Target, a DUF1642 domain-containing protein from Vagococcus fluvialis: MRIDDENKVVVPDFVAEWYEKTNTSYILGKMLELLEKSDDKRIAEWRWSCKGRMNNGLGNSQEVIAKMMMFGYTIEQPKKYYWRKKKEYLAWFEDRSYTYLNFDKFNEKVMITNATGLKNFTVLFTETEAHDLLKGDFDKFEKVECE

Starting design, an 89-residue minibinder: SNITNMKIFTEEEAKKTRVDGAELIAEYEDGDYKVEVYLDKEGKLAKIRIEDENGNRINVIYDVEGMSREDIIESAIRTAESFIEAMRQ

Predicted structure:
Amino acid sequence: MRIDDENKVVVPDFVAEWYEKTNTSYILGKMLELLEKSDDKRIAEWRWSCKGRMNNGLGNSQEVIAKMMMFGYTIEQPKKYYWRKKKEYLAWFEDRSYTYLNFDKFNEKVMITNATGLKNFTVLFTETEAHDLLKGDFDKFEKVECE
Amino acid sequence: SNITNMKIFTEEEAKKTRVDGAELIAEYEDGDYKVEVYLDKEGKLAKIRIEDENGNRINVIYDVEGMSREDIIESAIRTAESFIEAMRQ
Repeated sequence: MRIDDENKVVVPDFVAEWYEKTNTSYILGKMLELLEKSDDKRIAEWRWSCKGRMNNGLGNSQEVIAKMMMFGYTIEQPKKYYWRKKKEYLAWFEDRSYTYLNFDKFNEKVMITNATGLKNFTVLFTETEAHDLLKGDFDKFEKVECE
Repeated sequence: SNITNMKIFTEEEAKKTRVDGAELIAEYEDGDYKVEVYLDKEGKLAKIRIEDENGNRINVIYDVEGMSREDIIESAIRTAESFIEAMRQ
């Protein structure tokens, strides 16, 4: 039985990257010292964002690093959303109903449609994916939760 | 796919259909689905309207800038077929 899979902590990709580059000794005390002393801006901000636990390890960045070393980790997956055109940017050409970003992978075609949930079409995108597909039009769209 | 009753409008005919800067350039049926193809007056965007037998409508809008009228219609037919196939699931 692989109980360590249930105990794996989910971390941002940049934390995993820092961890793998830094954990050359496999010594927890050394890793905690390096975490505290890191001047990497993303690590410092993440370290700060983990505050909220009052004790010496539970729910803070030191506890996260310890769990990564003891049980392994998984990388947080970016959340996906529907992306719909904002109401103030609906063109005359659209029927004034909300329209959503759609991508046809077979034809590599970006489309705007009121259809959602159709097989063979991608309608859920991370913020990065939507930004790449919409380019200069990205700010005319808003994210919508899929549930 | 079962395309019937295809009508392709000339530029002069399409101008008579113009509403809010869009012109109807083709219409047809694909089985129980009714398909209409619109083009904006600047030739930059096409809209495909697909209506099922229950009156539910799907609008699909995409960039056609630089395409010929014939290519726009052919592309619209292929795009509509893809959506109709997905809806027939």

The site combines strands and loops. Binder strand 4 pairs with the backbone of target Ile112 and Asn114. On one side, the binder's sheet meets a target loop carrying Trp92, Phe93, Glu94 and Asp95. On the other, binder helix 2 covers target Met111, Leu118 and Phe121.

All structures here are computed, and every outcome reflects a predicted interface score rather than a measured affinity. Each trial modifies the baseline, the best design so far. Replacements are always in the binder, and any residue numbered above 89 is the target's.

## Trial 1

Problem: What does L45Q+S75A, in strand 3 and helix 2, do to the starting design?

Solution: Predicted affinity decreases. Binder Leu45 only grazes target Phe93, while Ser75 hydrogen-bonds to target Lys109. Alanine cannot make that bond, which may matter, but the variant has no reliable pose and neither replacement is tested alone.

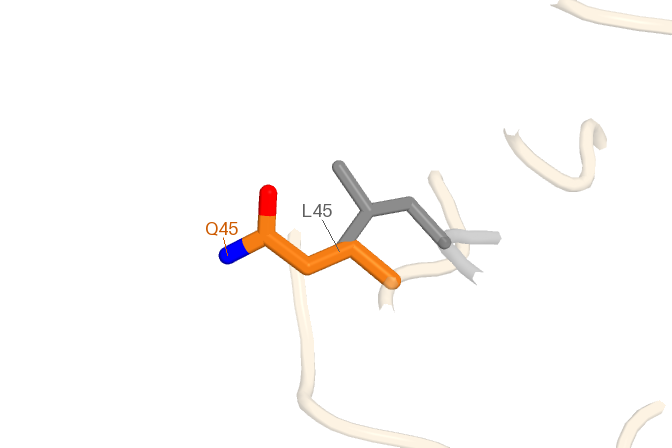
L45Q, with no target residue near enough to draw; close-ups show old side chains in gray, new ones in orange and target residues in blue. The close-ups each come from a single predicted structure, whose polar contacts are dashed; the discussion ignores those that don't recur across predictions.

## Trial 2

Problem: How does G21Y+R78T, in a loop and helix 2, compare with the baseline?

Solution: It is inferior by the score. Binder Gly21 and Arg78 merely brush target Trp92 and Asn107, respectively. The variant cannot be placed with confidence, and such faint contacts do not explain the loss.

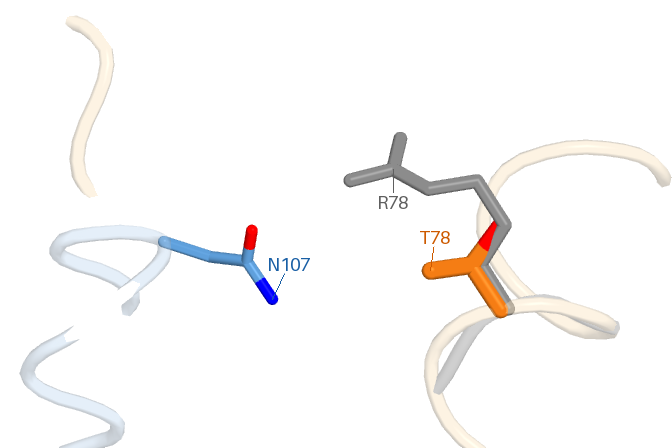
R78T, laid onto the baseline's pose, near target Asn107.

## Trial 3

Problem: What follows from K47E+I58M, in strands 3 and 4?

Solution: The pair is predicted to destabilize the complex. Binder Lys47 lies against target Phe93, hydrogen-bonds to its backbone and forms a salt bridge with Asp95, while binder Ile58 touches Ala115. Glutamate may be repelled by the acidic loop, though the new pose is uncertain.

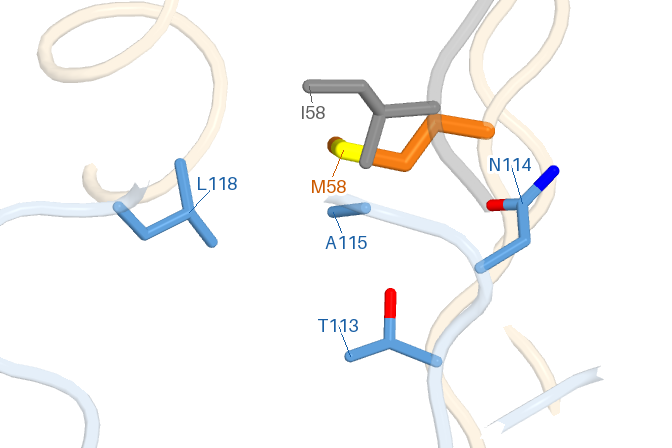
I58M beside target Thr113, Asn114, Ala115 and Leu118.

## Trial 4

Problem: Y38F removes a hydroxyl from strand 2. What is the effect?

Solution: Predicted affinity is essentially unchanged, and the baseline stays. Binder Tyr38 rests on target Phe93, whereas Phe38 makes no lasting contact, and binder Ala22 also loses Phe93. These particular contacts appear to contribute little.

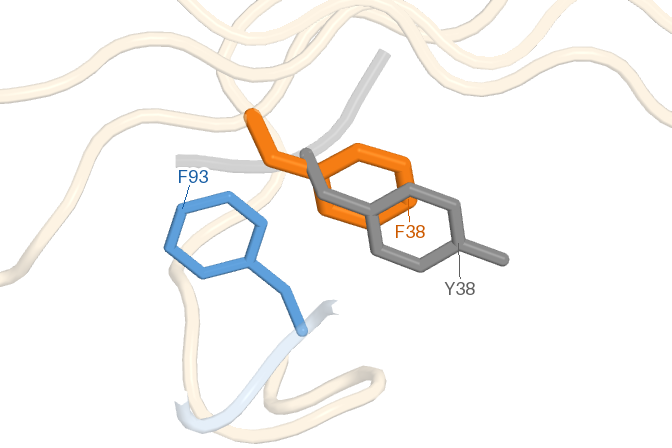
Y38F next to target Phe93.

## Trial 5

Problem: How does F83N+A86V, both in helix 2, fare?

Solution: Predicted affinity falls sharply. Binder Phe83 covers target Met111, Leu118 and Phe121, and Ala86 shares the latter two. No trustworthy pose emerges. A small, polar asparagine probably cannot replace a ring on this hydrophobic patch, although valine's bulk may also contribute.

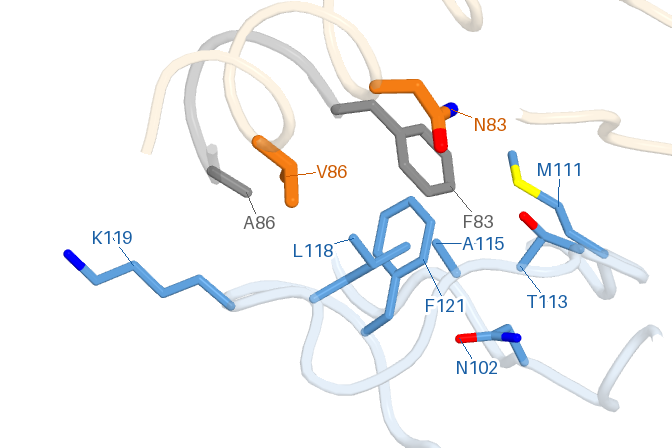
F83N+A86V among target residues including Met111, Leu118 and Phe121.

## Trial 6

Problem: V60S puts a hydroxyl on strand 4. What happens?

Solution: Predicted affinity increases, making this the new baseline. Binder Val60 leans on target Met111, whereas Ser60 touches Thr113 and hydrogen-bonds to it, a plausible source of the gain. Helix 2 also gains contacts: Arg78 with target Asn107, Thr79 with Met111 and Ser82 with Asp104. Some others lapse, including binder Ile58 with Ala115.

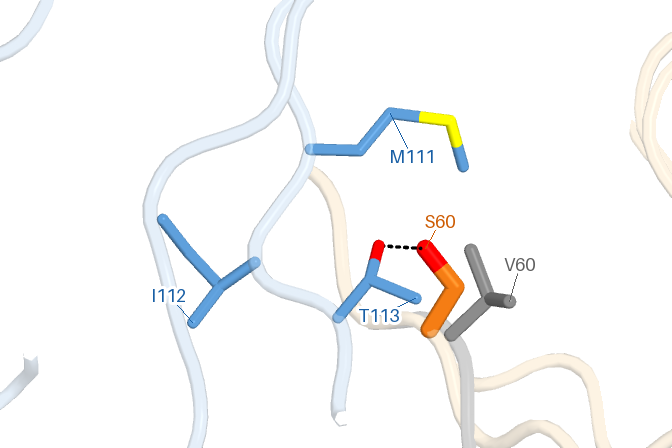
V60S opposite target Met111, Ile112 and Thr113.

## Trial 7

Problem: With Ser60 carried forward, what does K47N+Y62N do in strands 3 and 4?

Solution: It is computed to be strongly unfavorable. In the baseline, binder Lys47 engages target Phe93, and Tyr62 lies across target Lys109 and Met111. Asparagines may be too short to cover these surfaces, but there is no dependable pose to check.

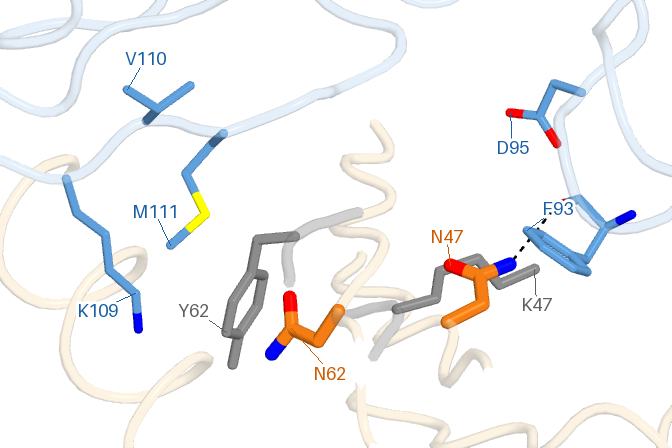
K47N+Y62N with target Phe93, Asp95, Lys109 and Met111.

## Trial 8

Problem: Where does Y62R+M87F, in strand 4 and helix 2, rank?

Solution: It is far inferior by the score, and its placement is unresolved. Arginine would replace the binder ring on target Lys109 and Met111 with a positive charge that Lys109 could repel. Binder Met87 has no persistent contact in this baseline, but its replacement may still share the blame.

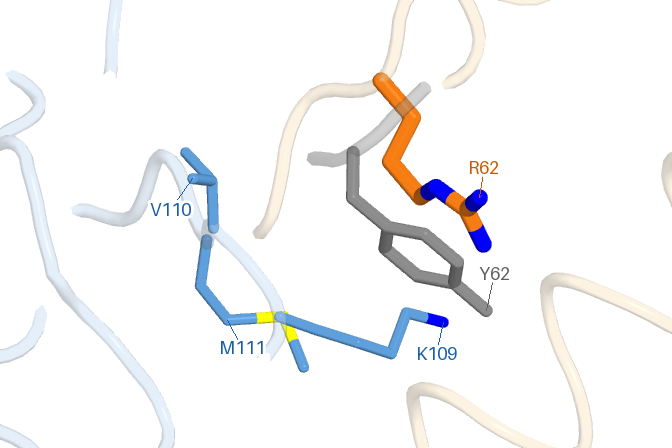
Y62R near target Lys109, Val110 and Met111.

## Trial 9

Problem: Y62E+A86E adds acidic groups to strand 4 and helix 2. What is the result?

Solution: Predicted affinity decreases greatly, and no pose is convincing. In the baseline, binder Tyr62 meets target Lys109 and Met111, and Ala86 meets Leu118 and Lys119. Nearby lysines evidently do not guarantee that glutamates fit. Loss of the tyrosine ring is a suspect shared with trials 7 and 8, though never isolated.

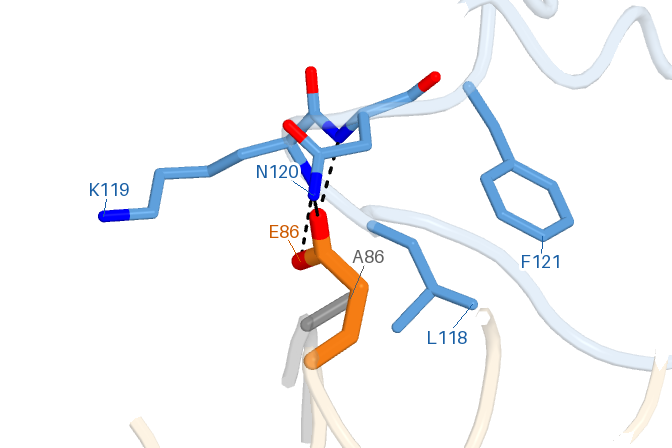
A86E beside target Leu118, Lys119, Asn120 and Phe121.

## Trial 10

Problem: What comes of I61M+T79I, in strand 4 and helix 2?

Solution: The pair is predicted to stabilize the complex, and both replacements join the baseline. Binder Met61 keeps isoleucine's contacts with target Phe93 and Glu94 and its backbone bond to Ile112, and now also packs against Ile112. Binder Ile79 keeps Met111 and adds Asn107. Elsewhere, binder Arg57 gains a salt bridge to Asp95, while Lys47 loses its hydrogen bond to Phe93. Fuller nonpolar packing is a likely explanation, but neither replacement can be credited alone.

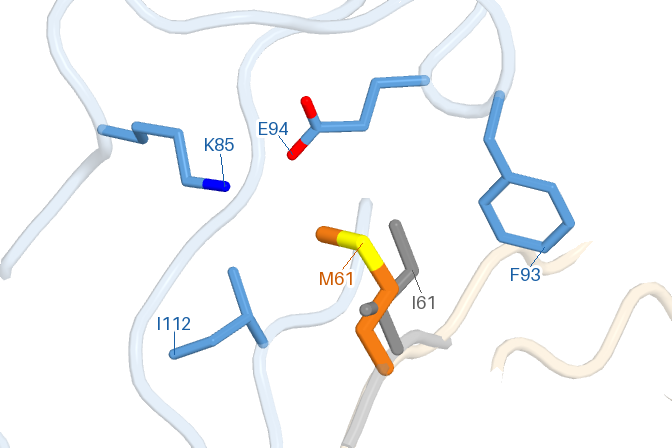
I61M among target Lys85, Phe93, Glu94 and Ile112.

## Trial 11

Problem: How does the baseline respond to D20N+F83D, in a loop and helix 2?

Solution: Predicted affinity falls steeply. Binder residue 20 touches target Trp92 either way. Asp83, however, gives up the ring's contacts with target Met111, Thr113, Leu118 and Phe121 and sits near the like-charged Asp104. Lost packing and repulsion make position 83 the likelier cause, consistent with trial 5.

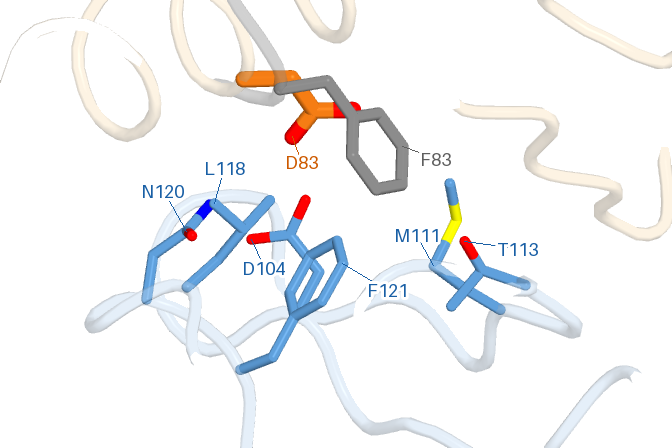
F83D with target Asp104, Met111, Thr113, Leu118 and Phe121.

## Trial 12

Problem: What is the effect of K47R+I79E, in strand 3 and helix 2?

Solution: The combination is predicted to destabilize the complex severely. Binder Lys47 contacts target Phe93, and Ile79 contacts Asn107 and Met111. Arginine preserves the charge, whereas glutamate would bring a new one against nonpolar Met111. That may be the greater cost, but the variant's pose is too doubtful to tell.

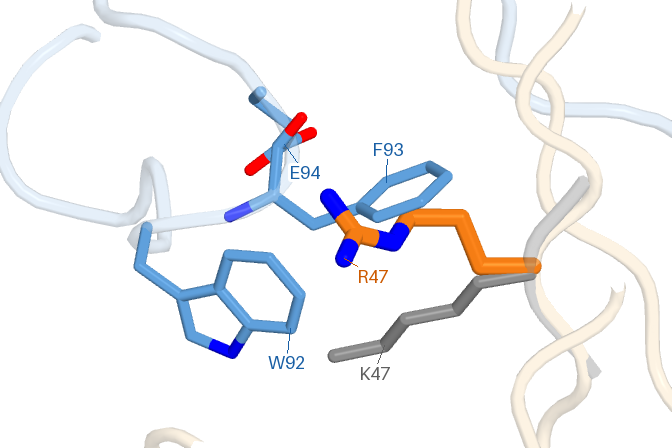
K47R, laid onto the baseline's pose, near target Trp92, Phe93 and Glu94.

## Trial 13

Problem: A22L+I48F enlarges side chains in strands 1 and 3. How does it score?

Solution: It is about level with the baseline and is not kept. Binder Leu22 adds target Phe93 to alanine's contact with Trp92. Phe48 reaches target Met111, where Ile48 only skims Phe93. Binder Asn59 loses its hydrogen bond to Asp95, which may offset the added packing.

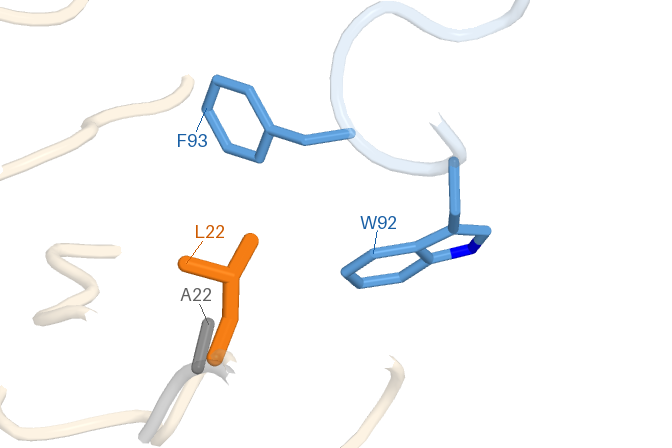
A22L beside target Trp92 and Phe93.

## Trial 14

Problem: What happens with N59D+I79Q, in strand 4 and helix 2?

Solution: The pair is computed to be highly unfavorable. Binder Asn59 hydrogen-bonds to target Asp95 and the backbone of Phe93. Asp59 retains the backbone pairing with Asn114 but loses those bonds and brings a negative charge near Asp95, whose salt bridge with binder Arg57 disappears. Gln79 keeps target Met111 but loses Asn107. Repulsion is a reasonable inference, though both replacements may count.

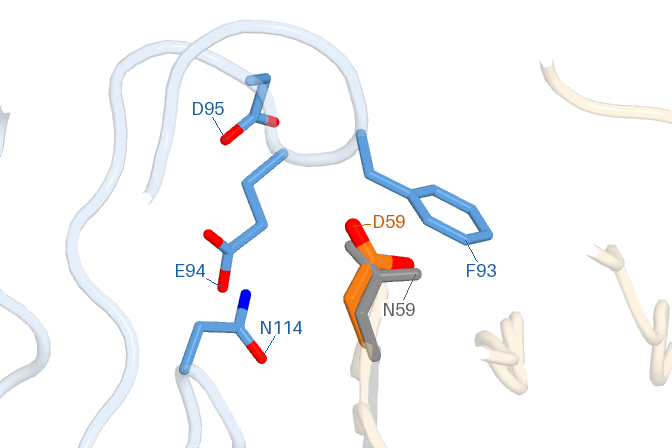
N59D near target Phe93, Glu94, Asp95 and Asn114.

## Trial 15

Problem: S60V restores the starting residue in strand 4. What does it do here?

Solution: Predicted affinity decreases by a wide margin. Binder Val60 returns to target Met111, giving up serine's hydrogen bond and packing with Thr113, and binder Phe83 loses Thr113 too. Together with trial 6, this suggests that engaging Thr113 matters in this baseline.

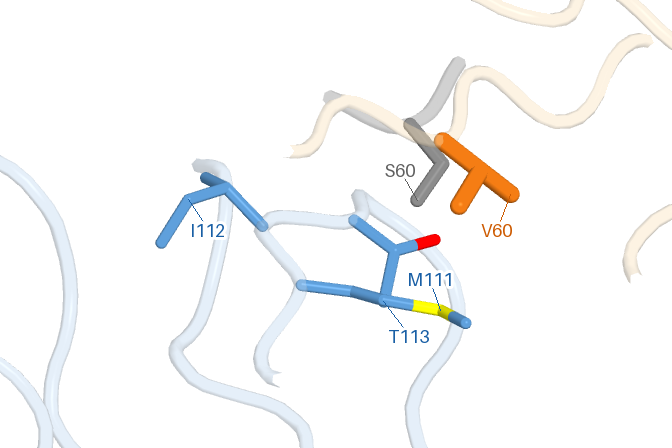
S60V opposite target Met111, Ile112 and Thr113.

## Trial 16

Problem: How does V19T+S60F, in a loop and strand 4, compare?

Solution: By the score, it is inferior. Binder Thr19 lacks valine's backbone hydrogen bond to target Trp92. Phe60 reaches target Thr113, Leu118 and Phe121 but cannot supply serine's hydrogen bond, and binder Asn59 loses its backbone pairing with Asn114. The bulky ring may disturb the fit between the strands.

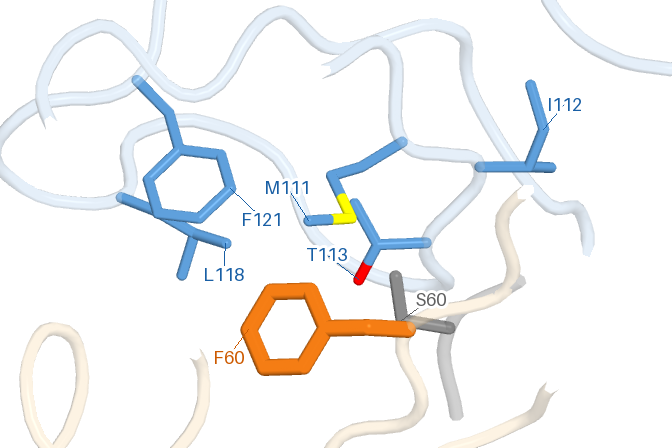
S60F among target Met111, Thr113, Leu118 and Phe121.

## Trial 17

Problem: What does A86E, in helix 2, do on its own?

Solution: Predicted affinity falls. Binder Ala86 touches only target Leu118, whereas Glu86 spans Leu118 through Phe121 and hydrogen-bonds to Lys119 and Asn120. The salt bridge from binder Arg57 to Asp95 is lost. The local contacts do not explain the decline, although stripping water from a carboxylate may cost more than the new bonds repay.

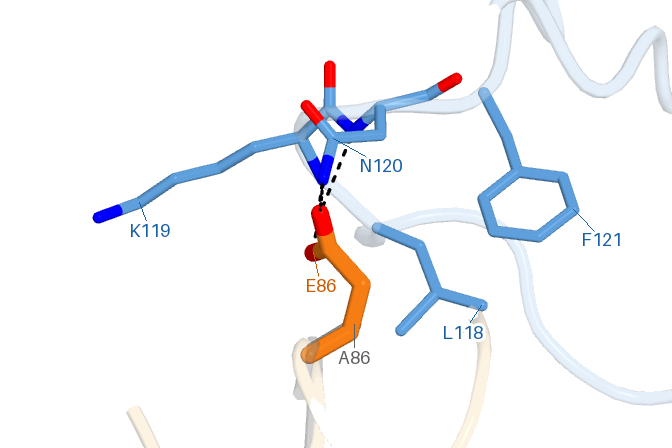
A86E alongside target Leu118, Lys119, Asn120 and Phe121.

## Trial 18

Problem: What results from I58T+D63N, both in strand 4?

Solution: The variant is far inferior by the score. Binder Ile58 lightly brushes the target around Ala115, and Thr58 settles against that residue. Asp63 hardly reaches target Lys109, and Asn63 holds no contact. Binder Ser60 and Phe83 both lose packing with Thr113, but these modest shifts do not clearly account for so large a drop.

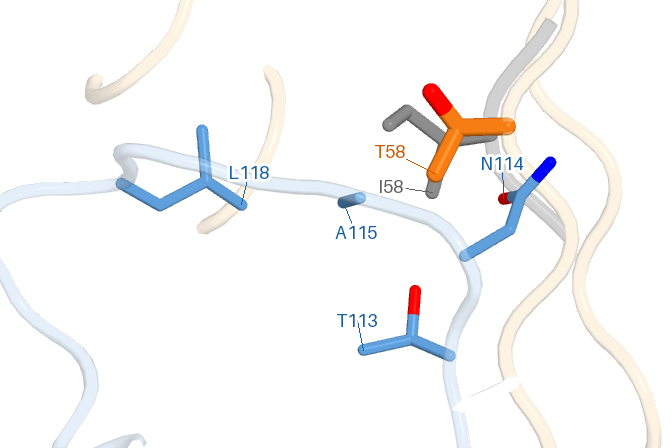
I58T beside target Thr113, Asn114, Ala115 and Leu118.

## Trial 19

Problem: How does K47Y+S60V, in strands 3 and 4, fare?

Solution: Predicted affinity rises, and the variant becomes the baseline. Binder Lys47 contacts only target Phe93, while Tyr47 covers both Phe93 and Glu94. Val60 again trades target Thr113 for Met111. Binder Ala22 regains Phe93 and Ile58 regains Ala115, though Arg57 loses its salt bridge. Because S60V alone is computed to be strongly unfavorable on the same baseline, the gain traces to Tyr47, whose broad ring probably suits the partly aromatic loop. Tyr47 with Ser60 remains untested.

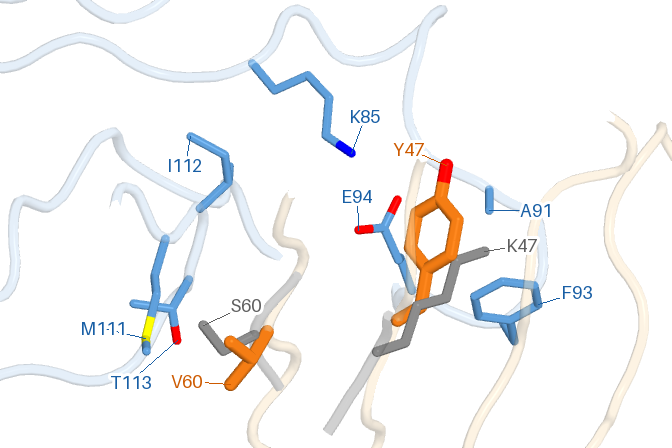
K47Y+S60V with target residues including Phe93, Glu94, Met111 and Thr113.

## What the target wants

The best design comes from trial 19. It carries K47Y+I61M+T79I, has a confidently predicted interface and is far superior to the start by the score.

Final sequence: SNITNMKIFTEEEAKKTRVDGAELIAEYEDGDYKVEVYLDKEGKLAYIRIEDENGNRINVMYDVEGMSREDIIESAIRIAESFIEAMRQ

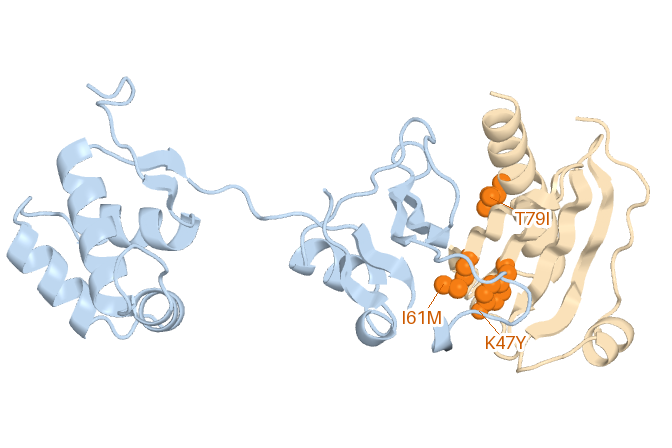
The whole final complex, with the target in pale blue, the binder in pale orange and side chains that differ from the start as orange spheres.

The predictions favor a paired strand with nonpolar packing on either side. At the center, binder Asn59 and Met61 make backbone hydrogen bonds to target Asn114 and Ile112. Between them, position 60 appears to suit a small side chain, with the choice depending on context: serine scores above valine alongside Lys47, yet the best design combines valine with Tyr47.

At the target's Trp92 to Glu94 loop, the predictions favor tyrosine at binder position 47, accompanied by Val19, Ala22 and Tyr38. Over target Met111, Leu118 and Phe121, they favor a large hydrophobic ring at binder position 83. Nonpolar Ile79 helps cover Met111, although its benefit is seen only together with Met61. Keeping binder Tyr62 and Ile58 is prudent, but the evidence comes only from paired replacements, and Tyr62 is not among the final design's main contacts.

The predictions disfavor variants with new acidic residues, notably at binder position 59 near target Asp95, at 83 near Asp104, and at 86. Variants with glutamate or glutamine at 79, or asparagine at 83, also score poorly. Extra contacts alone are a weak guide, since larger side chains at 22, 48, 60 and 86 all touch more of the target without raising predicted affinity.